# Mutating a minibinder against a Mycobacteroides abscessus membrane protein

The target is a conserved membrane family protein from Mycobacteroides abscessus.

Target sequence: MSPKGAPKLPSFAPKHVVYMVFGESAGTGTLTYLDVDSRPHRVDFTTLPWTHEEVTTRTSMLANLMAQSTGDELGCRIIVNGEVRDEQVQSREQGSVACKVKSA

Starting binder: PSEEFKAVAQQILRLLPPDQAEEFQRIIEKVIKTLSDPQLEQLAAMLSVFHDQIQEAAKRGSKNADELLKNIIDTVKDYPEIQAEEEG

Every structure and binding outcome here is a computer prediction rather than a measurement.

## 1. K63A + N64G + K77R

In the binder's loop, K63 rests on target R92 and Q94 and pairs backbones with Q94 and S96. Binder N64 touches target Q90, while K77 in helix 4 has no steady partner.

These mutations are predicted to strengthen binding, and the mutant becomes the running best. A63 keeps the backbone pairing and adds a hydrogen bond to target Q90. Binder E56 and A57 now bond to target Q68, and S62 to target Q94. Smaller side chains may let the loop settle closer.

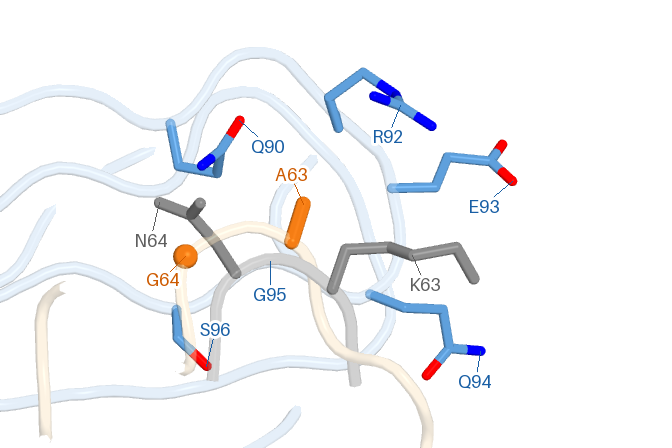
Binder mutations K63A + N64G near target Q90, R92, Q94 and S96, with old side chains gray, new ones orange and target residues blue. Only one of the repeated predictions is pictured each time, with dashes for its possible hydrogen bonds; the text follows the consensus of the predictions, so the two can differ.

## 2. D74S + D78S

On binder helix 4, D74 forms a salt bridge with target K100, and D78 lies against target K102.

The computed consequence for complex formation is a large loss. S74 touches K100 without the salt bridge, S78 shifts to target L62, and binder A63 loses its backbone bond to target Q94. Removing both acids opposite these lysines may be too costly.

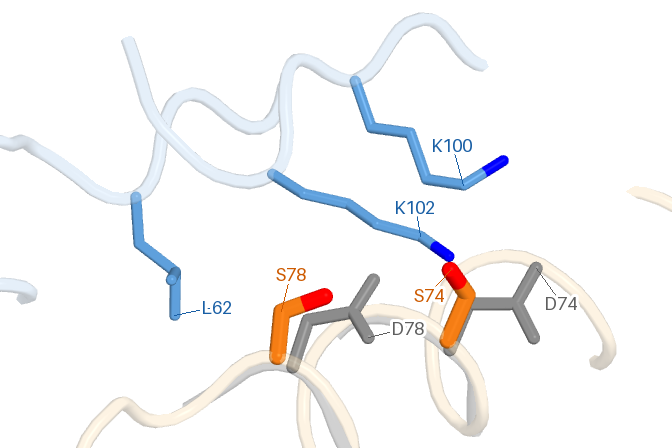
D74S + D78S beside target L62, K100 and K102.

## 3. A45W + M46Y + D74W

In binder helix 3, A45 grazes target P40 and M46 sits on target L34. Binder D74 pairs with target K100.

With these mutations, the binder is predicted to hold the target less firmly. Yet W45 meets P40, Y46 keeps L34, and W74 spreads over target L62, K100, V101 and K102. The salt bridge to K100 goes, though binder E81 gains one with K102. The contacts do not readily explain the decline.

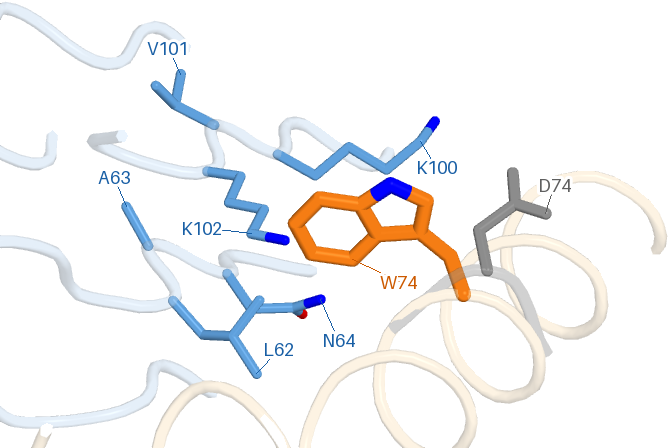
D74W among target L62, K100, V101 and K102.

## 4. F50Y + A57L + D74N

Binder F50 covers target T32, L34 and M66. The backbone of binder A57 bonds to target Q68, and D74 pairs with target K100.

This mutant's predicted affinity probably sinks far below the running best, and no reliable complex emerges. Leucine might crowd Q68, and asparagine lacks the charge for K100, but the cause cannot be isolated.

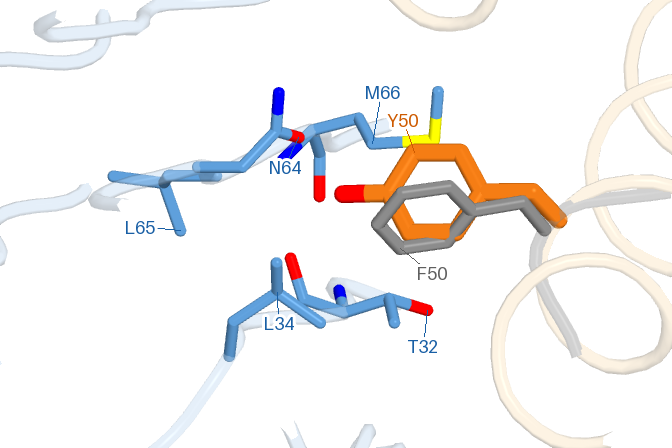
F50Y overlaid on the earlier pose, near target T32, L34, N64 and M66.

## 5. Q53E + S62A + D78P

Binder Q53 hydrogen-bonds to target T30, T32 and Q68. In the loop, S62 bonds to target Q94 and S96, while helix 4's D78 touches target K102.

With these changes in place, the modelled target is engaged far worse, and the binder's position is uncertain. Alanine lacks serine's bonding hydroxyl and proline tends to disrupt helices, so either could be responsible, whatever Q53E does.

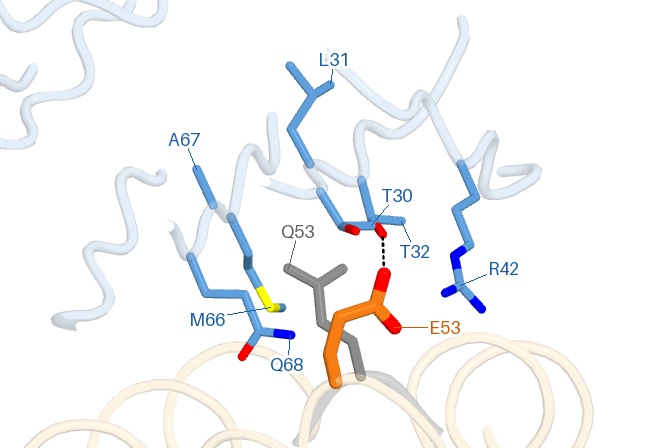
Q53E near target T30, T32, R42 and Q68.

## 6. V49Y + Q53M + S62R

Binder V49 rests on target P40. Binder Q53 bonds to the target around T32, and S62 to its Q94 and S96.

The combination is predicted to weaken binding greatly, leaving no trustworthy pose. Methionine cannot replace glutamine's side-chain hydrogen bonds, and arginine may be too large for serine's place. The tyrosine's own effect is unknown here.

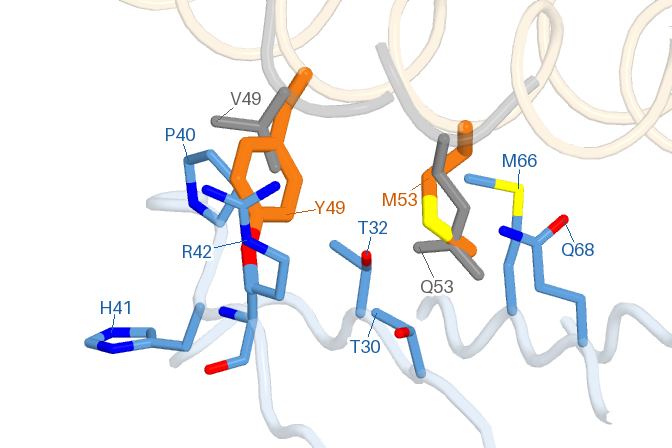
V49Y + Q53M near target T32, P40, R42 and M66.

## 7. A63N + D74L

Binder A63 lies against target Q90 and R92 and pairs backbones with Q94 and S96. Binder D74 has its salt bridge to target K100.

The computed effect on complex formation is about nil, and the running best stays. N63 keeps the pairing and trades Q90 for a bond to the backbone of target E93. Binder E56 loses its bond to target Q68. L74 still touches K100, suggesting that the salt bridge is dispensable here, unless N63 compensates.

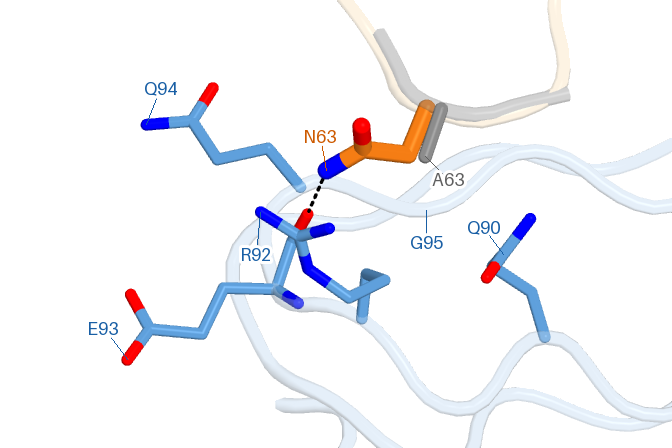
A63N beside target Q90, R92, E93 and Q94.

## 8. Q42F + L68R + D78S

Binder Q42, in helix 3, bonds to the backbone of target D37. In helix 4, L68 sits on target M66 and S96, and D78 on K102.

With this set, the binder is expected to hold the target far less firmly, and it finds no convincing placement. Phenylalanine cannot make the hydrogen bond, and arginine may bury a charge against the greasy M66.

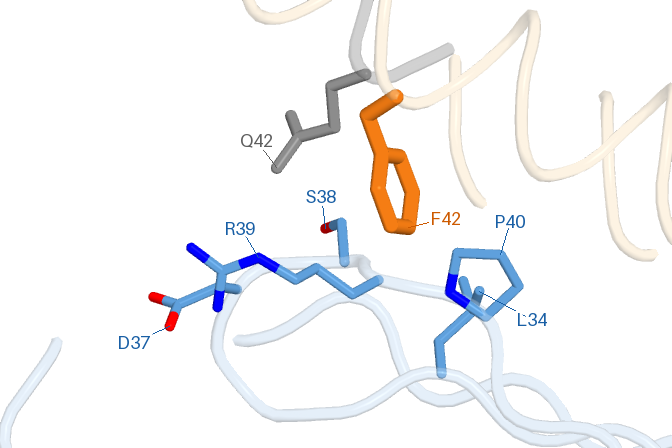
Q42F overlaid on the earlier pose, near target L34, D37, S38 and P40.

## 9. F50L + A63Y + L68D

Binder F50 and L68 both contact target M66, while A63 tucks against target Q90 and R92.

The mutant's predicted affinity probably falls far below the running best, with no dependable pose. A smaller residue at 50 and an acid at 68 plausibly spoil the hydrophobic cover over M66. Tyrosine might also crowd the loop.

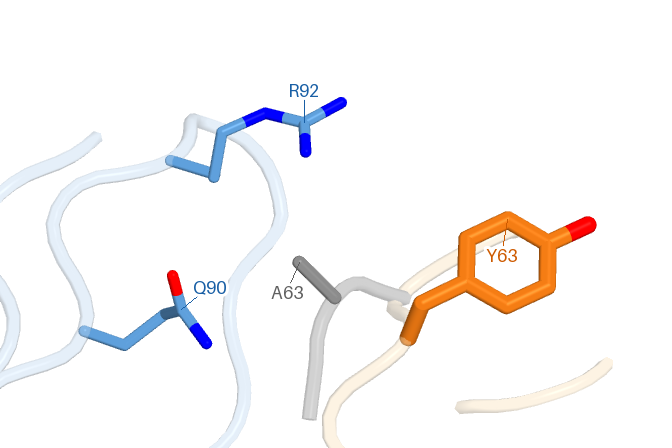
A63Y overlaid on the earlier pose, beside target Q90 and R92.

## 10. M46F + A63I + E67D

Binder M46 touches target L34, A63 meets target Q90 and R92, and E67 in helix 4 only brushes target A98.

With these mutations in place, the target is engaged worse in the prediction. Each new residue keeps its predecessor's contacts, and binder E81 and I82 gain target K102. Binder S62 loses its bond to the backbone of target S96, perhaps because its neighbor is bulkier, but the contacts offer little explanation.

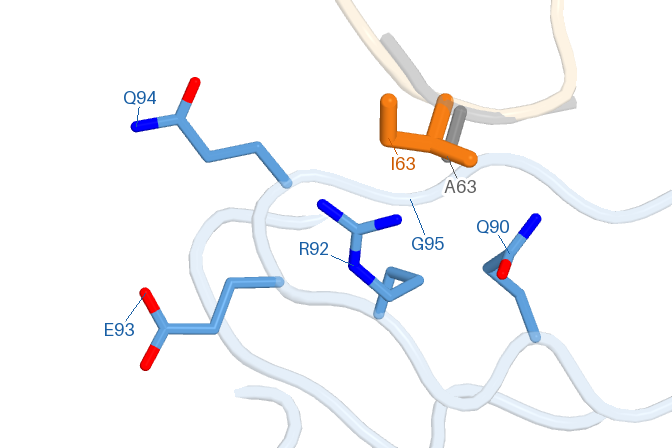
A63I beside target Q90, R92 and Q94.

## 11. F50L + A57P

Both sites lie in binder helix 3, where F50 covers target T32, L34 and M66, and A57 bonds through its backbone to target Q68.

The pair is predicted to weaken binding sharply, and no reliable complex forms. Proline may bend the helix, and leucine offers less surface than a ring. Both F50L mutants fare badly, though each carries other suspects.

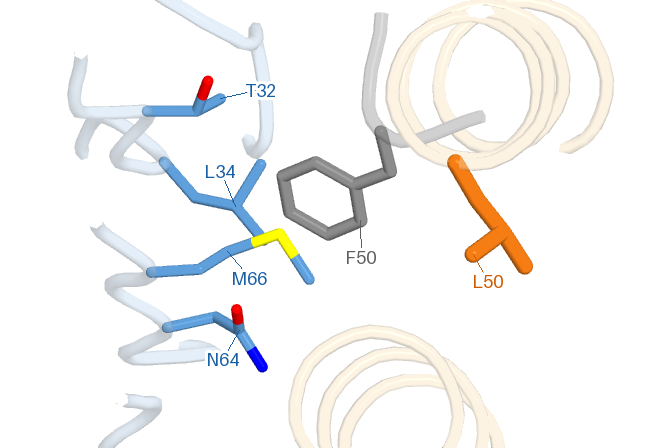
F50L overlaid on the earlier pose, near target T32, L34 and M66.

## 12. V49Y + F50Y

Binder V49 touches only target P40, next to F50 on target T32, L34 and M66.

The computed consequence for complex formation is a gain, making this the running best. Y49 stretches across target T32, P40, H41 and R42. Y50 gives up L34 but hydrogen-bonds to target N64. Binder E81, I82 and E85 pick up target K102, L62 and S60, respectively.

Tyrosine seems to suit this partly polar strand surface, offering both a flat ring and a hydroxyl. Each mutation appeared earlier in a mutant that fared badly, so a poor combination does not condemn all its members.

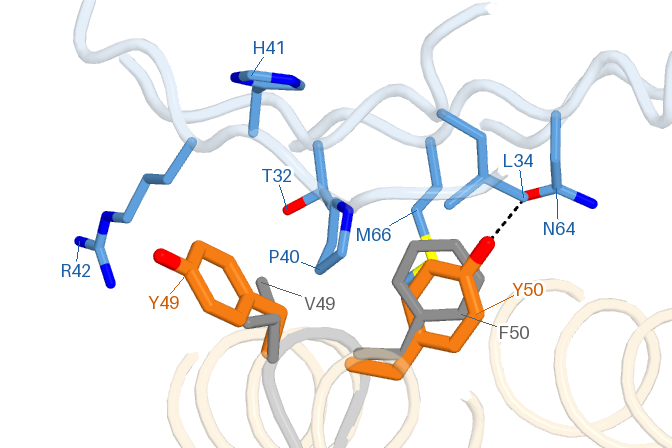
V49Y + F50Y against target T32, P40, H41, R42 and N64.

## 13. Y49V + E56Y + S62T

Binder Y49 spans target T32, P40, H41 and R42. Binder E56 now has a salt bridge to target R42 and a bond to Q68, while S62 bonds to target Q94 and S96.

With these mutations, the binder is predicted to grip much less firmly. V49 reaches only T32 and P40. Y56 and T62 touch the target but lose their predecessors' polar bonds, and binder A57 and A63 lose bonds too. Simple contact apparently cannot replace this network.

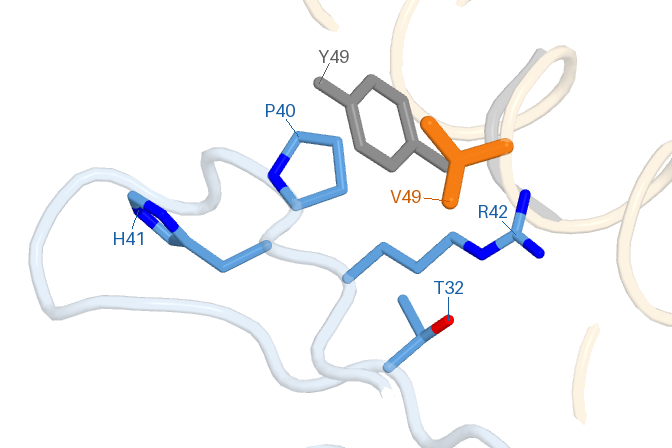
Y49V near target T32, P40, H41 and R42.

## 14. A63V + G64L + E81L

In the binder's loop, A63 pairs with the target backbone and G64 skims target Q90 and S96. On helix 4, E81 forms a salt bridge with target K102.

This mutant's predicted affinity probably drops far below the running best, and its pose is unresolved. The loop may need glycine's small size or flexibility, although losing the acid could also matter.

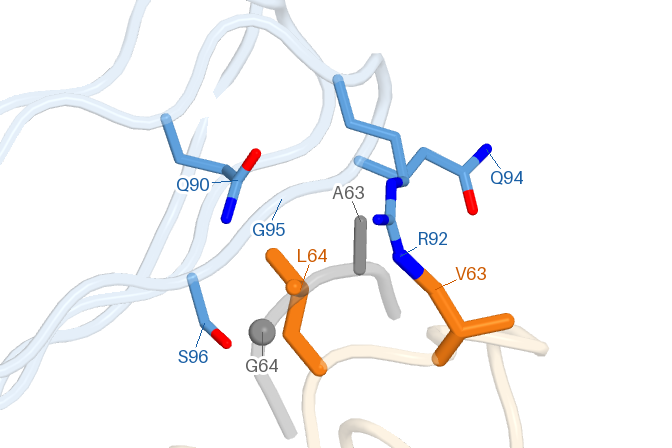
A63V + G64L near target Q90, R92, Q94 and S96.

## 15. E56Y + A65S

Binder E56 engages target R42 and Q68, while A65 in helix 4 hardly reaches target S96.

With this pair in place, the modelled target is engaged far worse. Y56 finds no steady partner and S65 adds nothing. Binder A57, S62 and A63 lose bonds to target Q68, S96 and Q90, respectively. Both E56Y mutants shed bonds around the loop, suggesting that the ring disturbs its seating.

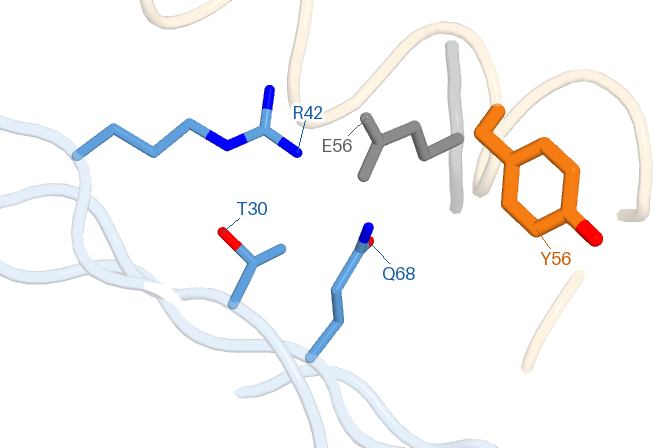
E56Y near target T30, R42 and Q68.

## 16. A45E + Q53D + K59R

Along binder helix 3, A45 grazes target P40, Q53 contacts target T30, T32, M66 and Q68, and K59 has no steady partner.

These mutations are predicted to strengthen binding, and they join the running best. E45 forms a salt bridge with target R39. D53 lets go of T30 but forms one with target R42, replacing that of binder E56. R59 remains unpartnered. Matching acids to the target's arginines is the likely benefit.

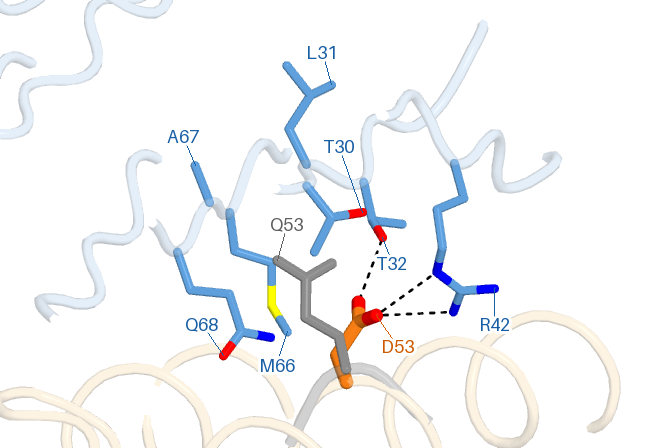
Q53D among target T32, R42, M66 and Q68.

## 17. M46I + E67V

Binder M46 lies on target L34 and S38, and E67 just brushes target A98.

The computed consequence for complex formation is a gain, and both mutations carry forward. I46 adds target P40 to its contacts, and V67 settles on A98. Compact, branched side chains probably fit these nonpolar spots better, even though binder K70 now sits near the like-charged target K100.

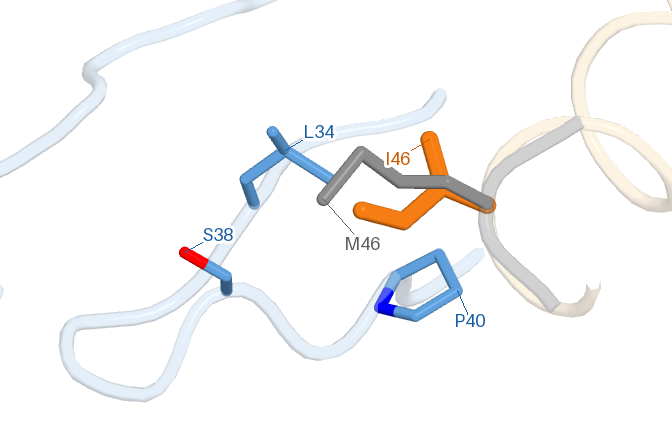
M46I against target L34, S38 and P40.

## 18. R60A + G64A + D74H

Binder R60, in helix 3, hydrogen-bonds to target Q68, S69 and Q94. Binder G64 skims target Q90 and S96, and D74 pairs with target K100.

With these changes, the binder is predicted to hold the target far less firmly, and it docks differently. A60 and H74 have no steady partners, while A64 grazes the distant target L62. Arginine's bonds may have helped fix the orientation, but the other mutations could contribute.

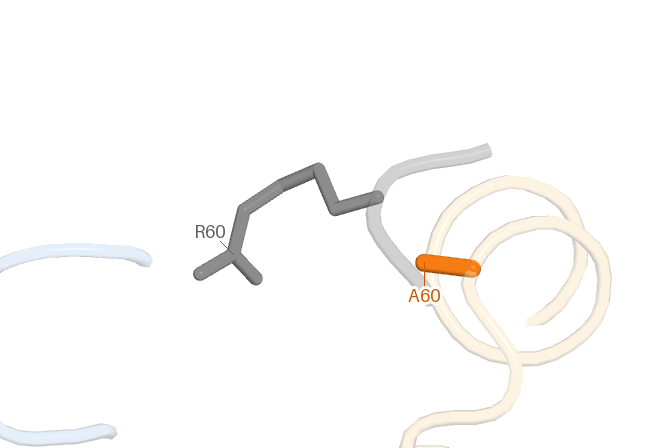
R60A in an overlay of the binders, with no target residue near enough to draw.

## 19. R14A + Y50Q

R14 in binder helix 1 has no steady target contact. Binder Y50 rests on target T32 and M66 and bonds to target N64.

The mutant's predicted affinity probably sinks far below the running best, with no credible pose. Losing the central ring is the likelier cause, though R14A could affect the binder's own fold.

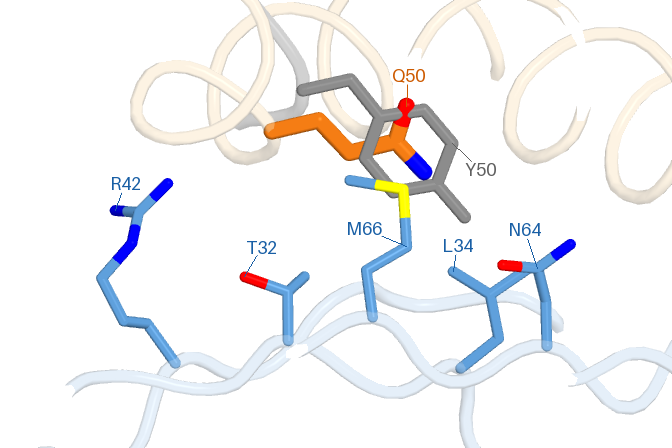
Y50Q overlaid on the earlier pose, near target T32, N64 and M66.

## The best design and what the target wants

Mutant 17 is the best overall, with a confidently modelled interface and predicted binding far better than the start. It carries A45E + M46I + V49Y + F50Y + Q53D + K59R + K63A + N64G + E67V + K77R.

Final binder: PSEEFKAVAQQILRLLPPDQAEEFQRIIEKVIKTLSDPQLEQLAEILSYYHDDIQEAARRGSAGADVLLKNIIDTVRDYPEIQAEEEG

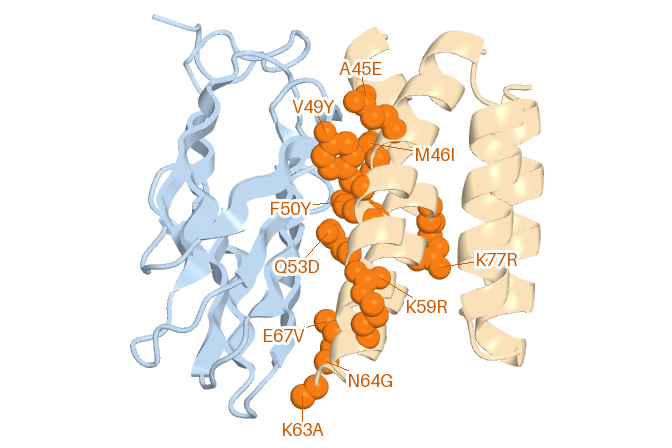
The whole final complex, with the target pale blue, the binder pale orange and side chains that differ from the start as orange spheres.

Because mutations came in groups, preferences at single positions are inferences. On binder helix 3, the predictions favor tyrosines at 49 and 50, covering the target's strands around T32, P40 and M66, with isoleucine at 46 against target L34. Around them they favor polar partners: binder D53 for target R42, and E56 and R60 for target Q68. Binder E45 is less certain, since its salt bridge to target R39 is absent from the final model.

In the binder's loop, the predictions favor small residues. S62, A63 and G64 appear to support pairing with the backbone of target Q94 and S96, though asparagine at 63 seems tolerated. On helix 4, they favor nonpolar V67 and L68 against target A98 and M66, N71 and T75 bonding to target N64, and acids at 74, 78 and 81 facing target K100 and K102.

The predictions argue against helical prolines, losing the ring at 50, a charge at 68, tyrosine at 56, bulk in the loop, and stripping both acids from 74 and 78.